Researcher: The target is a bacterial DUF5659 domain-containing protein: MKKPLAFHDIYCVAFADLKGIPIKLTREGNRVIFLLPDEPNTYRVLGEFNNNPSLPLLDFVTHLKKIRAQMIALRG

The starting binder is a nanobody: QVQLVESGGGLVQAGGSLRLSCAASGFTIRKYHAYWYRQAPGKEREWVAAITDEDDRTRYADSVKGRFTISRDNAKNTVYLQMNSLKPEDTAVYYCNVFNFRRAFRQNSYWGQGTQVTVSA

Folding the sequences together gives this model.
């Protein structure tokens, strides 16, 4: 099993979630980190994010709110 | 003061090779994921290759897998893209990008200006 990619940036993670990338959250000390699969599709989606894409705004906000709620729940 | 500078582009015949360099100044490239992207005229910018921060895992787009190699030399603060077996469809402006995903709520993304690669039939 490949070591997952660890991220701290909720915005790129919310975009990845919108694109169907499986997102896992875990605690690293007192912080929550986001784990994404180390596979080509993840890198492709991150490249889309880095290129300032056009997307349905409210769909992105929905995914952002979902990820944020999961992060808050895990931190306590 | 923070800068990424690409070099190594040019005109090459199909089947040839080029090595692109992306030199960083003002920050330590090791702390960043590094990426190469390319954009052909009339097309969207597409991801080509990535190398992870500290553990140097590499990944490639299917269109370049087996032909291109991304690498990093932390002593020279530089990321490379070795491009072999070049095809006319590889013609594009190639961009270096670095991104630090380890800092919460802060994007530390820097782009180079791009370097032109032209592959003639």
């Amino acid at each position: 099993m490949k070591k997952p990619l660890a991220f701290h940036d909720i915005y790129c993670v919310a975009f990845a979630d919108l694109k169907g990338i499986p997102i896992k959250l875990t605690r690293e000390g007192n912080r929550v980190i986001f784990l994404l699969p180390d596979e080509p599709n993840t890198y492709r989606v991150l490249g889309e994010f880095n290129n300032n894409p056009s997307l349905p705004l409210l769909d992105f906000v929905t995914h952002l709110k979902k990820i944020r709620a999961q992060m808050i729940a895990l931190r306590g | 003061q923070v800068q990424l500078v690409e070099s190594g582009g040019g005109l090459v015949q199909a089947g040839g090779s080029l090595r692109l360099s992306c030199a960083a100044s003002g920050f330590t490239i090791r702390k960043y994921h590094a990426y190469w992207y390319r954009q052909a005229p009339g097309k969207e910018r597409e991801w080509v290759a990535a190398i992870t921060d500290e553990d140097d895992r590499t990944r490639y787009a299917d269109s370049v897998k087996g032909r291109f190699t991304i690498s990093r030399d932390n002593a020279k603060n530089t990321v490379y893209l070795q491009m072999n077996s070049l095809k006319p469809e590889d013609t594009a402006v190639y961009y270096c990008n670095v991104f630090n995903f380890r800092r919460a709520f802060r994007q530390n993304s820097y782009w180079g200006q791009g370097t032109q690669v032209t592959v003639s039939a």

How does it sit on the target?

Modeller: It has no reliably placed pose. All structures and binding effects here are computed, and none is measured. Residues are numbered sequentially along each chain, without an antibody numbering scheme.

Researcher: Then D55 in CDR2 and F101 in CDR3 have no assignable contacts. Would ordering D55→E/F101→I give me a better binder?

Modeller: No, an equivalent one is predicted. A longer acid and a branched aliphatic side chain leave the pose unresolved.

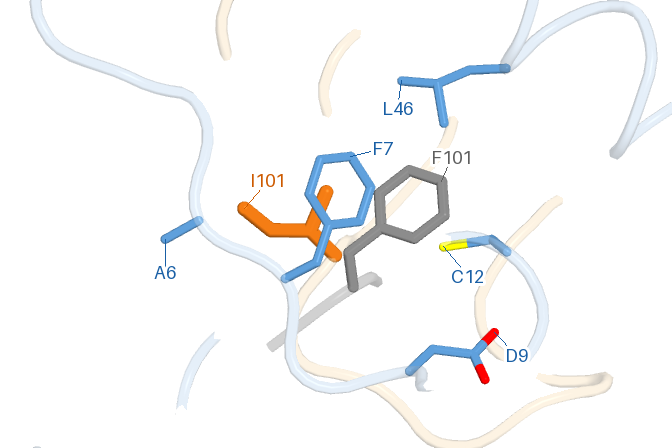
F101→I with target F7, D9 and L46, showing the old side chain in gray, the new in orange and target residues in blue. The close-ups each come from a single predicted structure, whose polar contacts are dashed; a bond that most other predictions lack is treated as absent in the text.

Researcher: Is R102→H/R103→Y, replacing two CDR3 arginines, likely to strengthen binding?

Modeller: No, it is predicted to be neutral. Trading positive charges for aromatic rings yields no dependable pose.

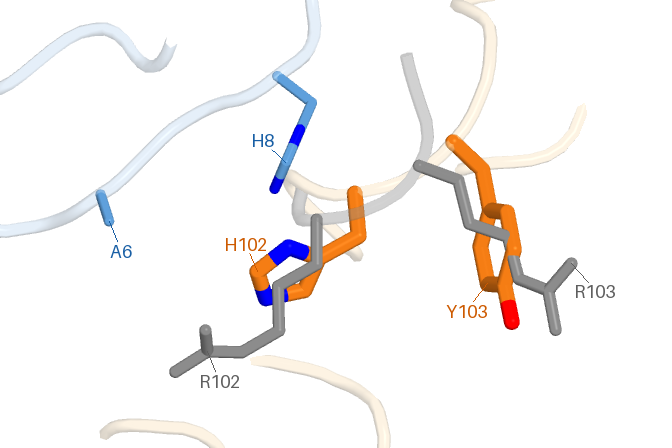
R102→H/R103→Y with target A6 and H8.

Researcher: Is the binder worse after R57→Y/F101→L, in CDR2 and CDR3?

Modeller: Yes, it is predicted to bind worse. With neither version reliably placed, contacts cannot explain why.

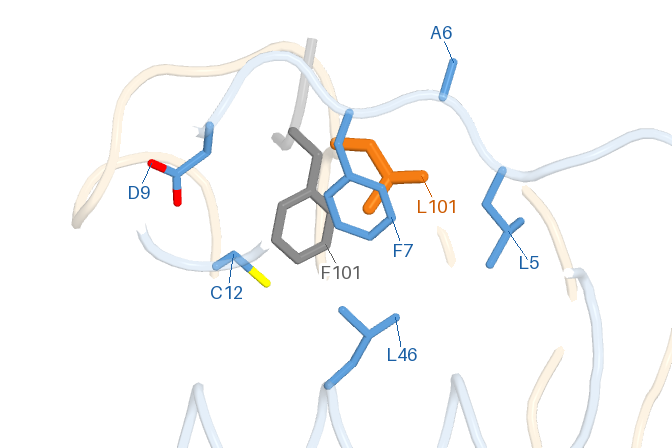
F101→L with target F7, C12 and L46.

Researcher: Should I expect N97→K/F101→V, both in CDR3, to boost binding?

Modeller: No, expect no real change. An added positive charge and a smaller hydrophobic side chain leave the placement uncertain.

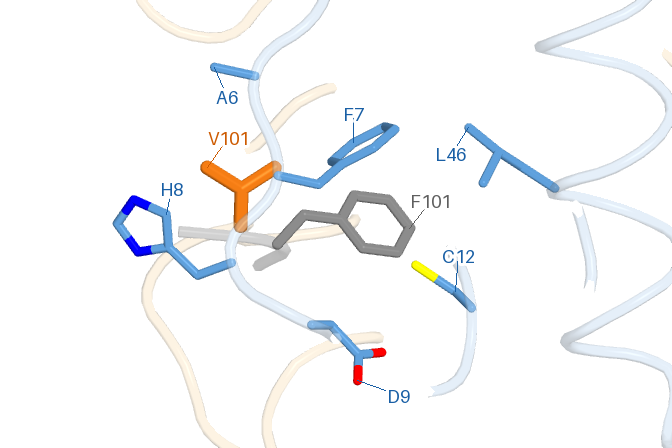
F101→V with target F7, H8 and D9.

Researcher: Briefly: F101→E, an acid in place of that ring, and binding?

Modeller: A large predicted improvement, so this becomes the working design. A defined pose appears, with E101 against target F7, H8 and D9, hydrogen bonding to the backbone of the last two. A carboxylate can accept bonds from backbone NH groups, which may explain why it suits this loop better than hydrophobic side chains do.

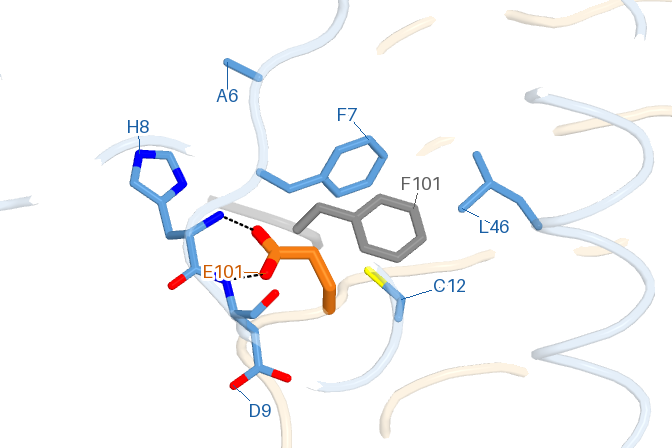
F101→E with target F7, H8 and D9.

Researcher: Binder N97 now hydrogen bonds to target N50, and its CDR3 neighbour F99 rests on target F7, C12 and N50. Would ordering N97→D/F99→L give me a better binder?

Modeller: No, a far worse one is predicted, and the pose becomes uncertain. Aspartate lacks the amide's hydrogen bond donor and leucine offers less surface than the ring; either could be responsible.

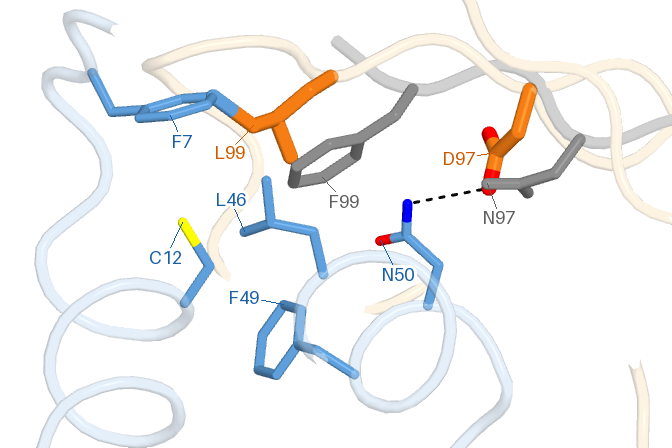
N97→D/F99→L with target F7, C12 and N50.

Researcher: Binder R57 lies against target K3. Is R57→K/N97→G, which also removes the amide bonded to target N50, likely to strengthen binding?

Modeller: No, it is predicted to weaken it greatly, leaving no reliable pose. Since lysine keeps the charge, I suspect the missing amide, but the edits are not separated.

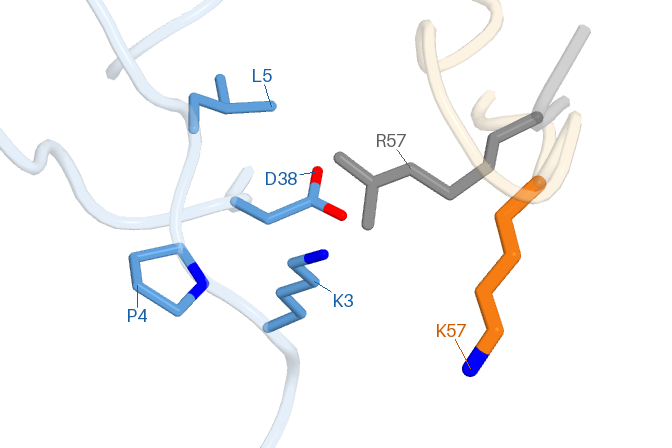
R57→K with target K3, L5 and D38.

Researcher: R59 in CDR2 touches target Y43 and forms a salt bridge with target D38, while E101 holds the target's F7 to D9 loop. Is the binder worse after R59→L/E101→F?

Modeller: Yes, far worse in the prediction. The pose shifts, with L59 against target P40, Y43 and R44, and F101 against target F7 and L46. Hydrophobic packing apparently fails to replace the lost polar interactions.

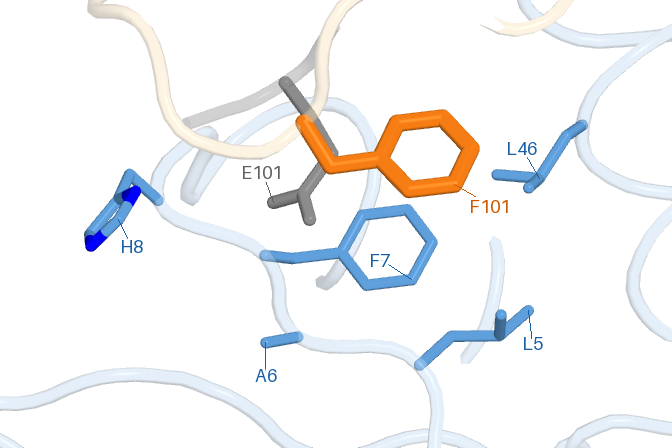
E101→F with target F7 and L46, the old binder laid onto the new pose.

Researcher: Should I expect a boost from E101→K, reversing the charge beside that loop?

Modeller: No, expect a steep decline. K101 touches target A6 and F7 but loses the backbone hydrogen bonds, plausibly because its charged amine cannot accept them. A new bond from binder R45 to target N51 does not compensate.

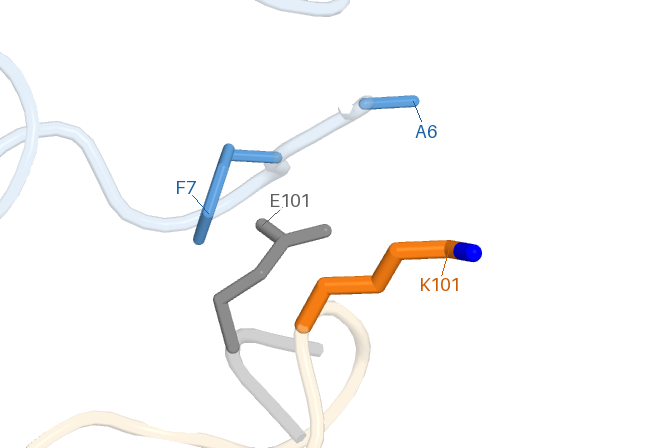
E101→K with target A6 and F7, the old binder laid onto the new pose.

Researcher: N97→I/E101→Y replaces hydrogen bond partners of both target N50 and that loop. Briefly, what happens to binding?

Modeller: It is predicted to suffer greatly. I97 still touches target N50 and Y101 touches target F7, but neither hydrogen bonds. Simply filling these sites seems insufficient.

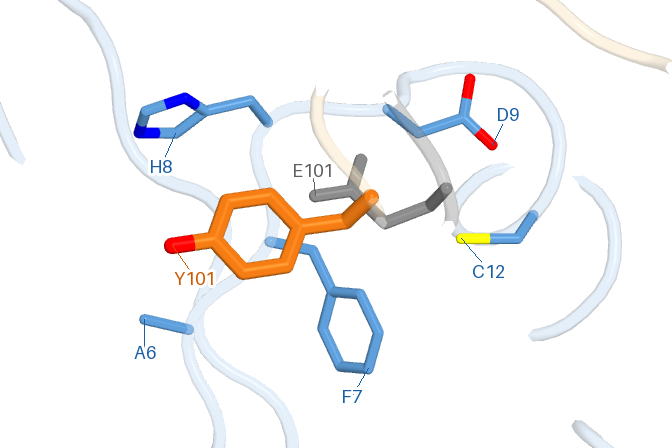
E101→Y with target F7, H8 and D9.

Researcher: S109 in CDR3 rests against target N50. Would ordering E101→Y/S109→Y, again replacing the loop-binding glutamate, give me a better binder?

Modeller: No, a worse one is predicted. Y101 lies on target F7 and bonds to target H8 and D9 through its own backbone, while Y109 only grazes target N50. The rings seem to add little for their bulk.

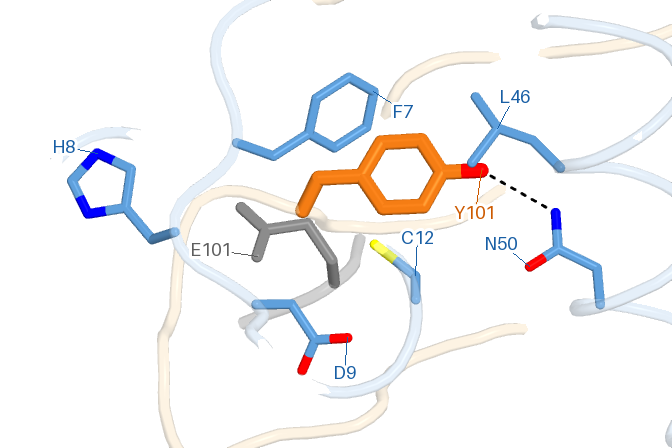
E101→Y with target F7, H8, D9 and N50.

Researcher: Is E101→H alone, at the same loop, likely to strengthen binding?

Modeller: No, weaker binding is predicted. H101 touches target F7 and H8 and bonds to the backbone of target A6 and H8, but loses target D9. Histidine may be only a partial substitute for the carboxylate.

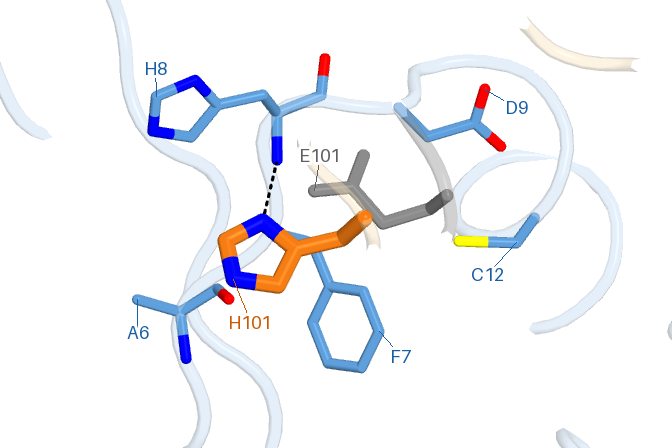
E101→H with target A6, F7 and H8.

Researcher: Is the binder worse after S109→G removes the side chain touching target N50?

Modeller: Yes, it is predicted to bind worse. G109 hardly reaches that asparagine. Lost contact or added backbone flexibility could account for it.

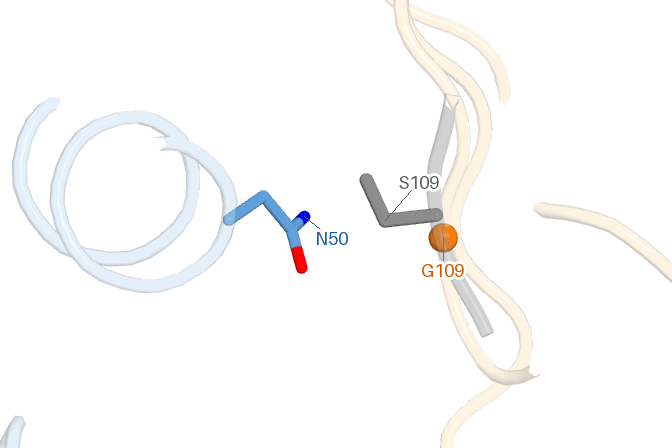
S109→G with target N50.

Researcher: Binder R59 contacts target D38 and Y43, whereas F105 in CDR3 has no consistent partner. Should I expect R59→H/F105→W to boost binding?

Modeller: No, expect a large decline. The pose is no longer dependable, so I cannot tell whether the histidine or the bulkier tryptophan is responsible.

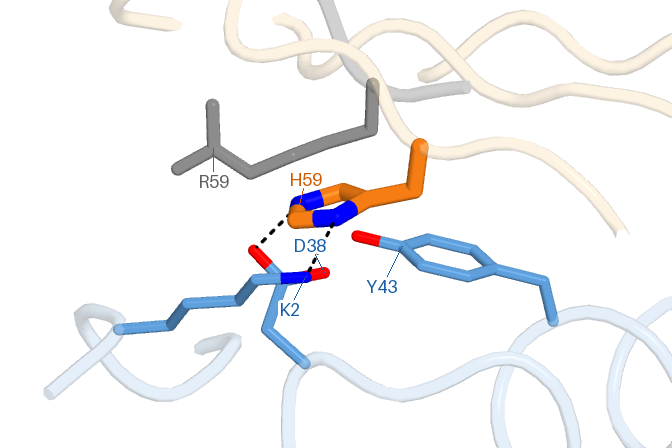
R59→H with target K2, D38 and Y43.

Researcher: R59→G/S109→N removes the salt bridge to target D38 and lengthens the side chain beside target N50. Briefly, the effect on binding?

Modeller: A predicted improvement, and both edits join the working design. N109 hydrogen bonds to target N50, while G59 just brushes target Y43. The pose shifts: in CDR1, H33 meets target F7, and Y35 moves from target Y43 to G47 and N50. The new amide bond, the room left by arginine, or both may help. The salt bridge at position 59 appears dispensable.

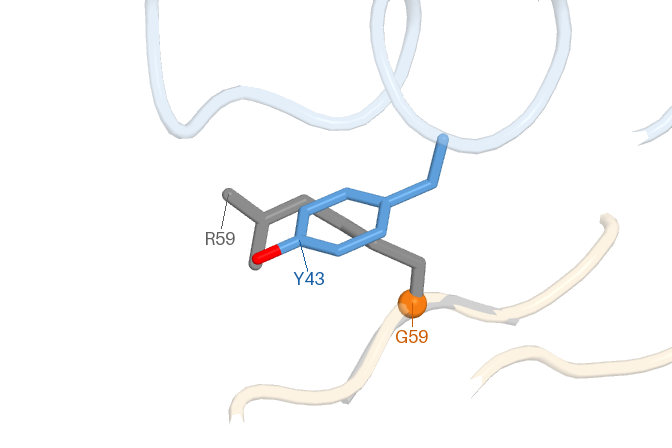
R59→G with target Y43, the old binder laid onto the new pose.

Researcher: With G59 brushing target Y43 and binder R102 against target H8, would ordering G59→D/R102→N give me a better binder?

Modeller: No, a far worse one is predicted, without a reliable pose. The new aspartate might repel target D38, or losing arginine might loosen the loop contact, but both are conjecture.

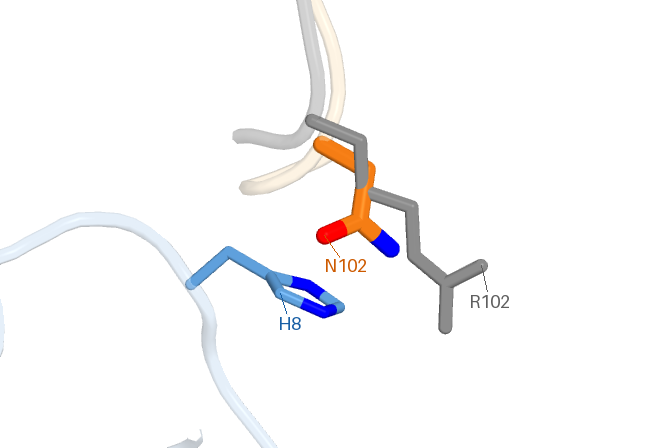
R102→N with target H8.

Researcher: A104 in CDR3 has no lasting target contact. Is A104→L likely to strengthen binding?

Modeller: No, it is expected to weaken it. Leucine finds no steady partner either, although binder R57 gains contact with target D38. The contacts do not explain the decline.

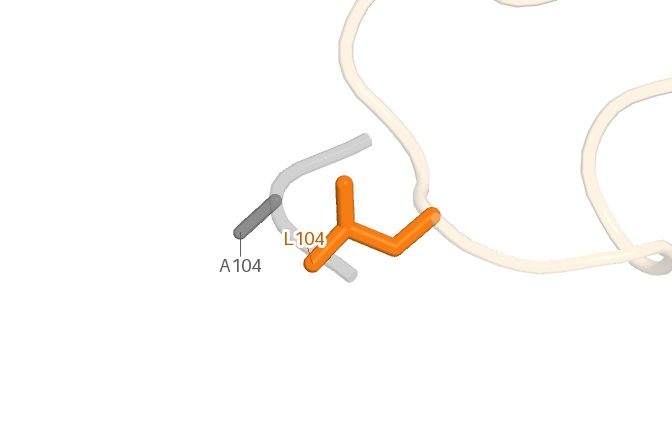
A104→L, the old binder laid onto the new pose, with no target residue near enough to draw.

Researcher: G59 scarcely meets target Y43, and E101 bonds to the target loop's backbone and now also to its H8 side chain. Is the binder worse after G59→R/E101→G?

Modeller: Yes, it is predicted to be far worse. R59 regains the salt bridge with target D38 but sits near the like charge of target K2. G101 keeps only a backbone bond to target D9. Losing glutamate probably matters, given the single edits there, and repulsion may add to the cost.

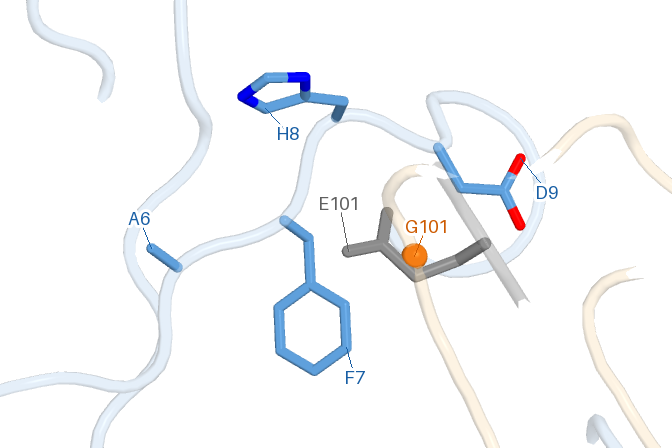
E101→G with target F7, H8 and D9.

Researcher: In the working design, F99 only skims target D9 and N50, and R103 has no steady contact. Should I expect F99→W/R103→S to boost binding?

Modeller: Yes, a boost is predicted, and both edits are kept. W99 packs against target L46 and N50. Binder Y35 gains hydrogen bonds to the backbone of target Y43 and G47, though binder Y37 loses its bond to the latter and binder H33 leaves target F7. The larger ring plausibly fills a gap against the helix, but a contribution from serine cannot be excluded.

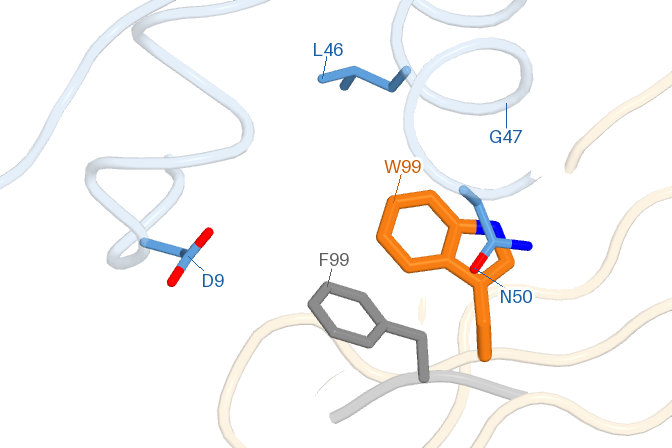
F99→W with target D9, L46, G47 and N50.

Researcher: Which design comes out best overall?

Modeller: The one carrying R59→G/F99→W/F101→E/R103→S/S109→N. It has a confidently modelled interface and is predicted to bind far better than the start.

Its sequence is: QVQLVESGGGLVQAGGSLRLSCAASGFTIRKYHAYWYRQAPGKEREWVAAITDEDDRTGYADSVKGRFTISRDNAKNTVYLQMNSLKPEDTAVYYCNVWNERSAFRQNNYWGQGTQVTVSA

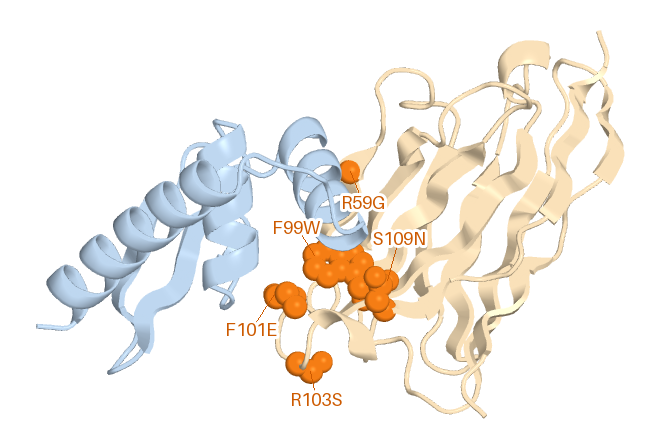
The final complex, with the target pale blue, the binder pale orange and side chains that differ from the start as orange spheres.

Researcher: What does this target want from a binder?

Modeller: The predictions favor glutamate at binder position 101 most clearly, since that edit helps by itself. It ends up against target F7, D9 and C12. Its earlier backbone hydrogen bonds are absent from the final model, so they may not be the whole explanation. Around target N50, the predictions favor hydrogen bonding amides at binder positions 97 and 109, and a large aromatic at 99 that also reaches target L46. Those preferences, like glycine at 59 and serine at 103, rest largely on paired edits.

Unchanged residues complete the modelled interface. Binder Y35 bonds to the target helix backbone, framework Y37 bonds to target N51, and framework W47 covers target P40, Y43 and R44. In CDR2, A50 and T58 meet target Y43, while R57 bonds to the backbone of target K3 and forms a salt bridge with target D38.

The predictions argue against a hydrophobic, aromatic or positive side chain at 101, glycine at 109 and leucine at 104. Once the pose is defined, every design replacing N97 also fares far worse, though always alongside another edit, so they favor keeping that asparagine.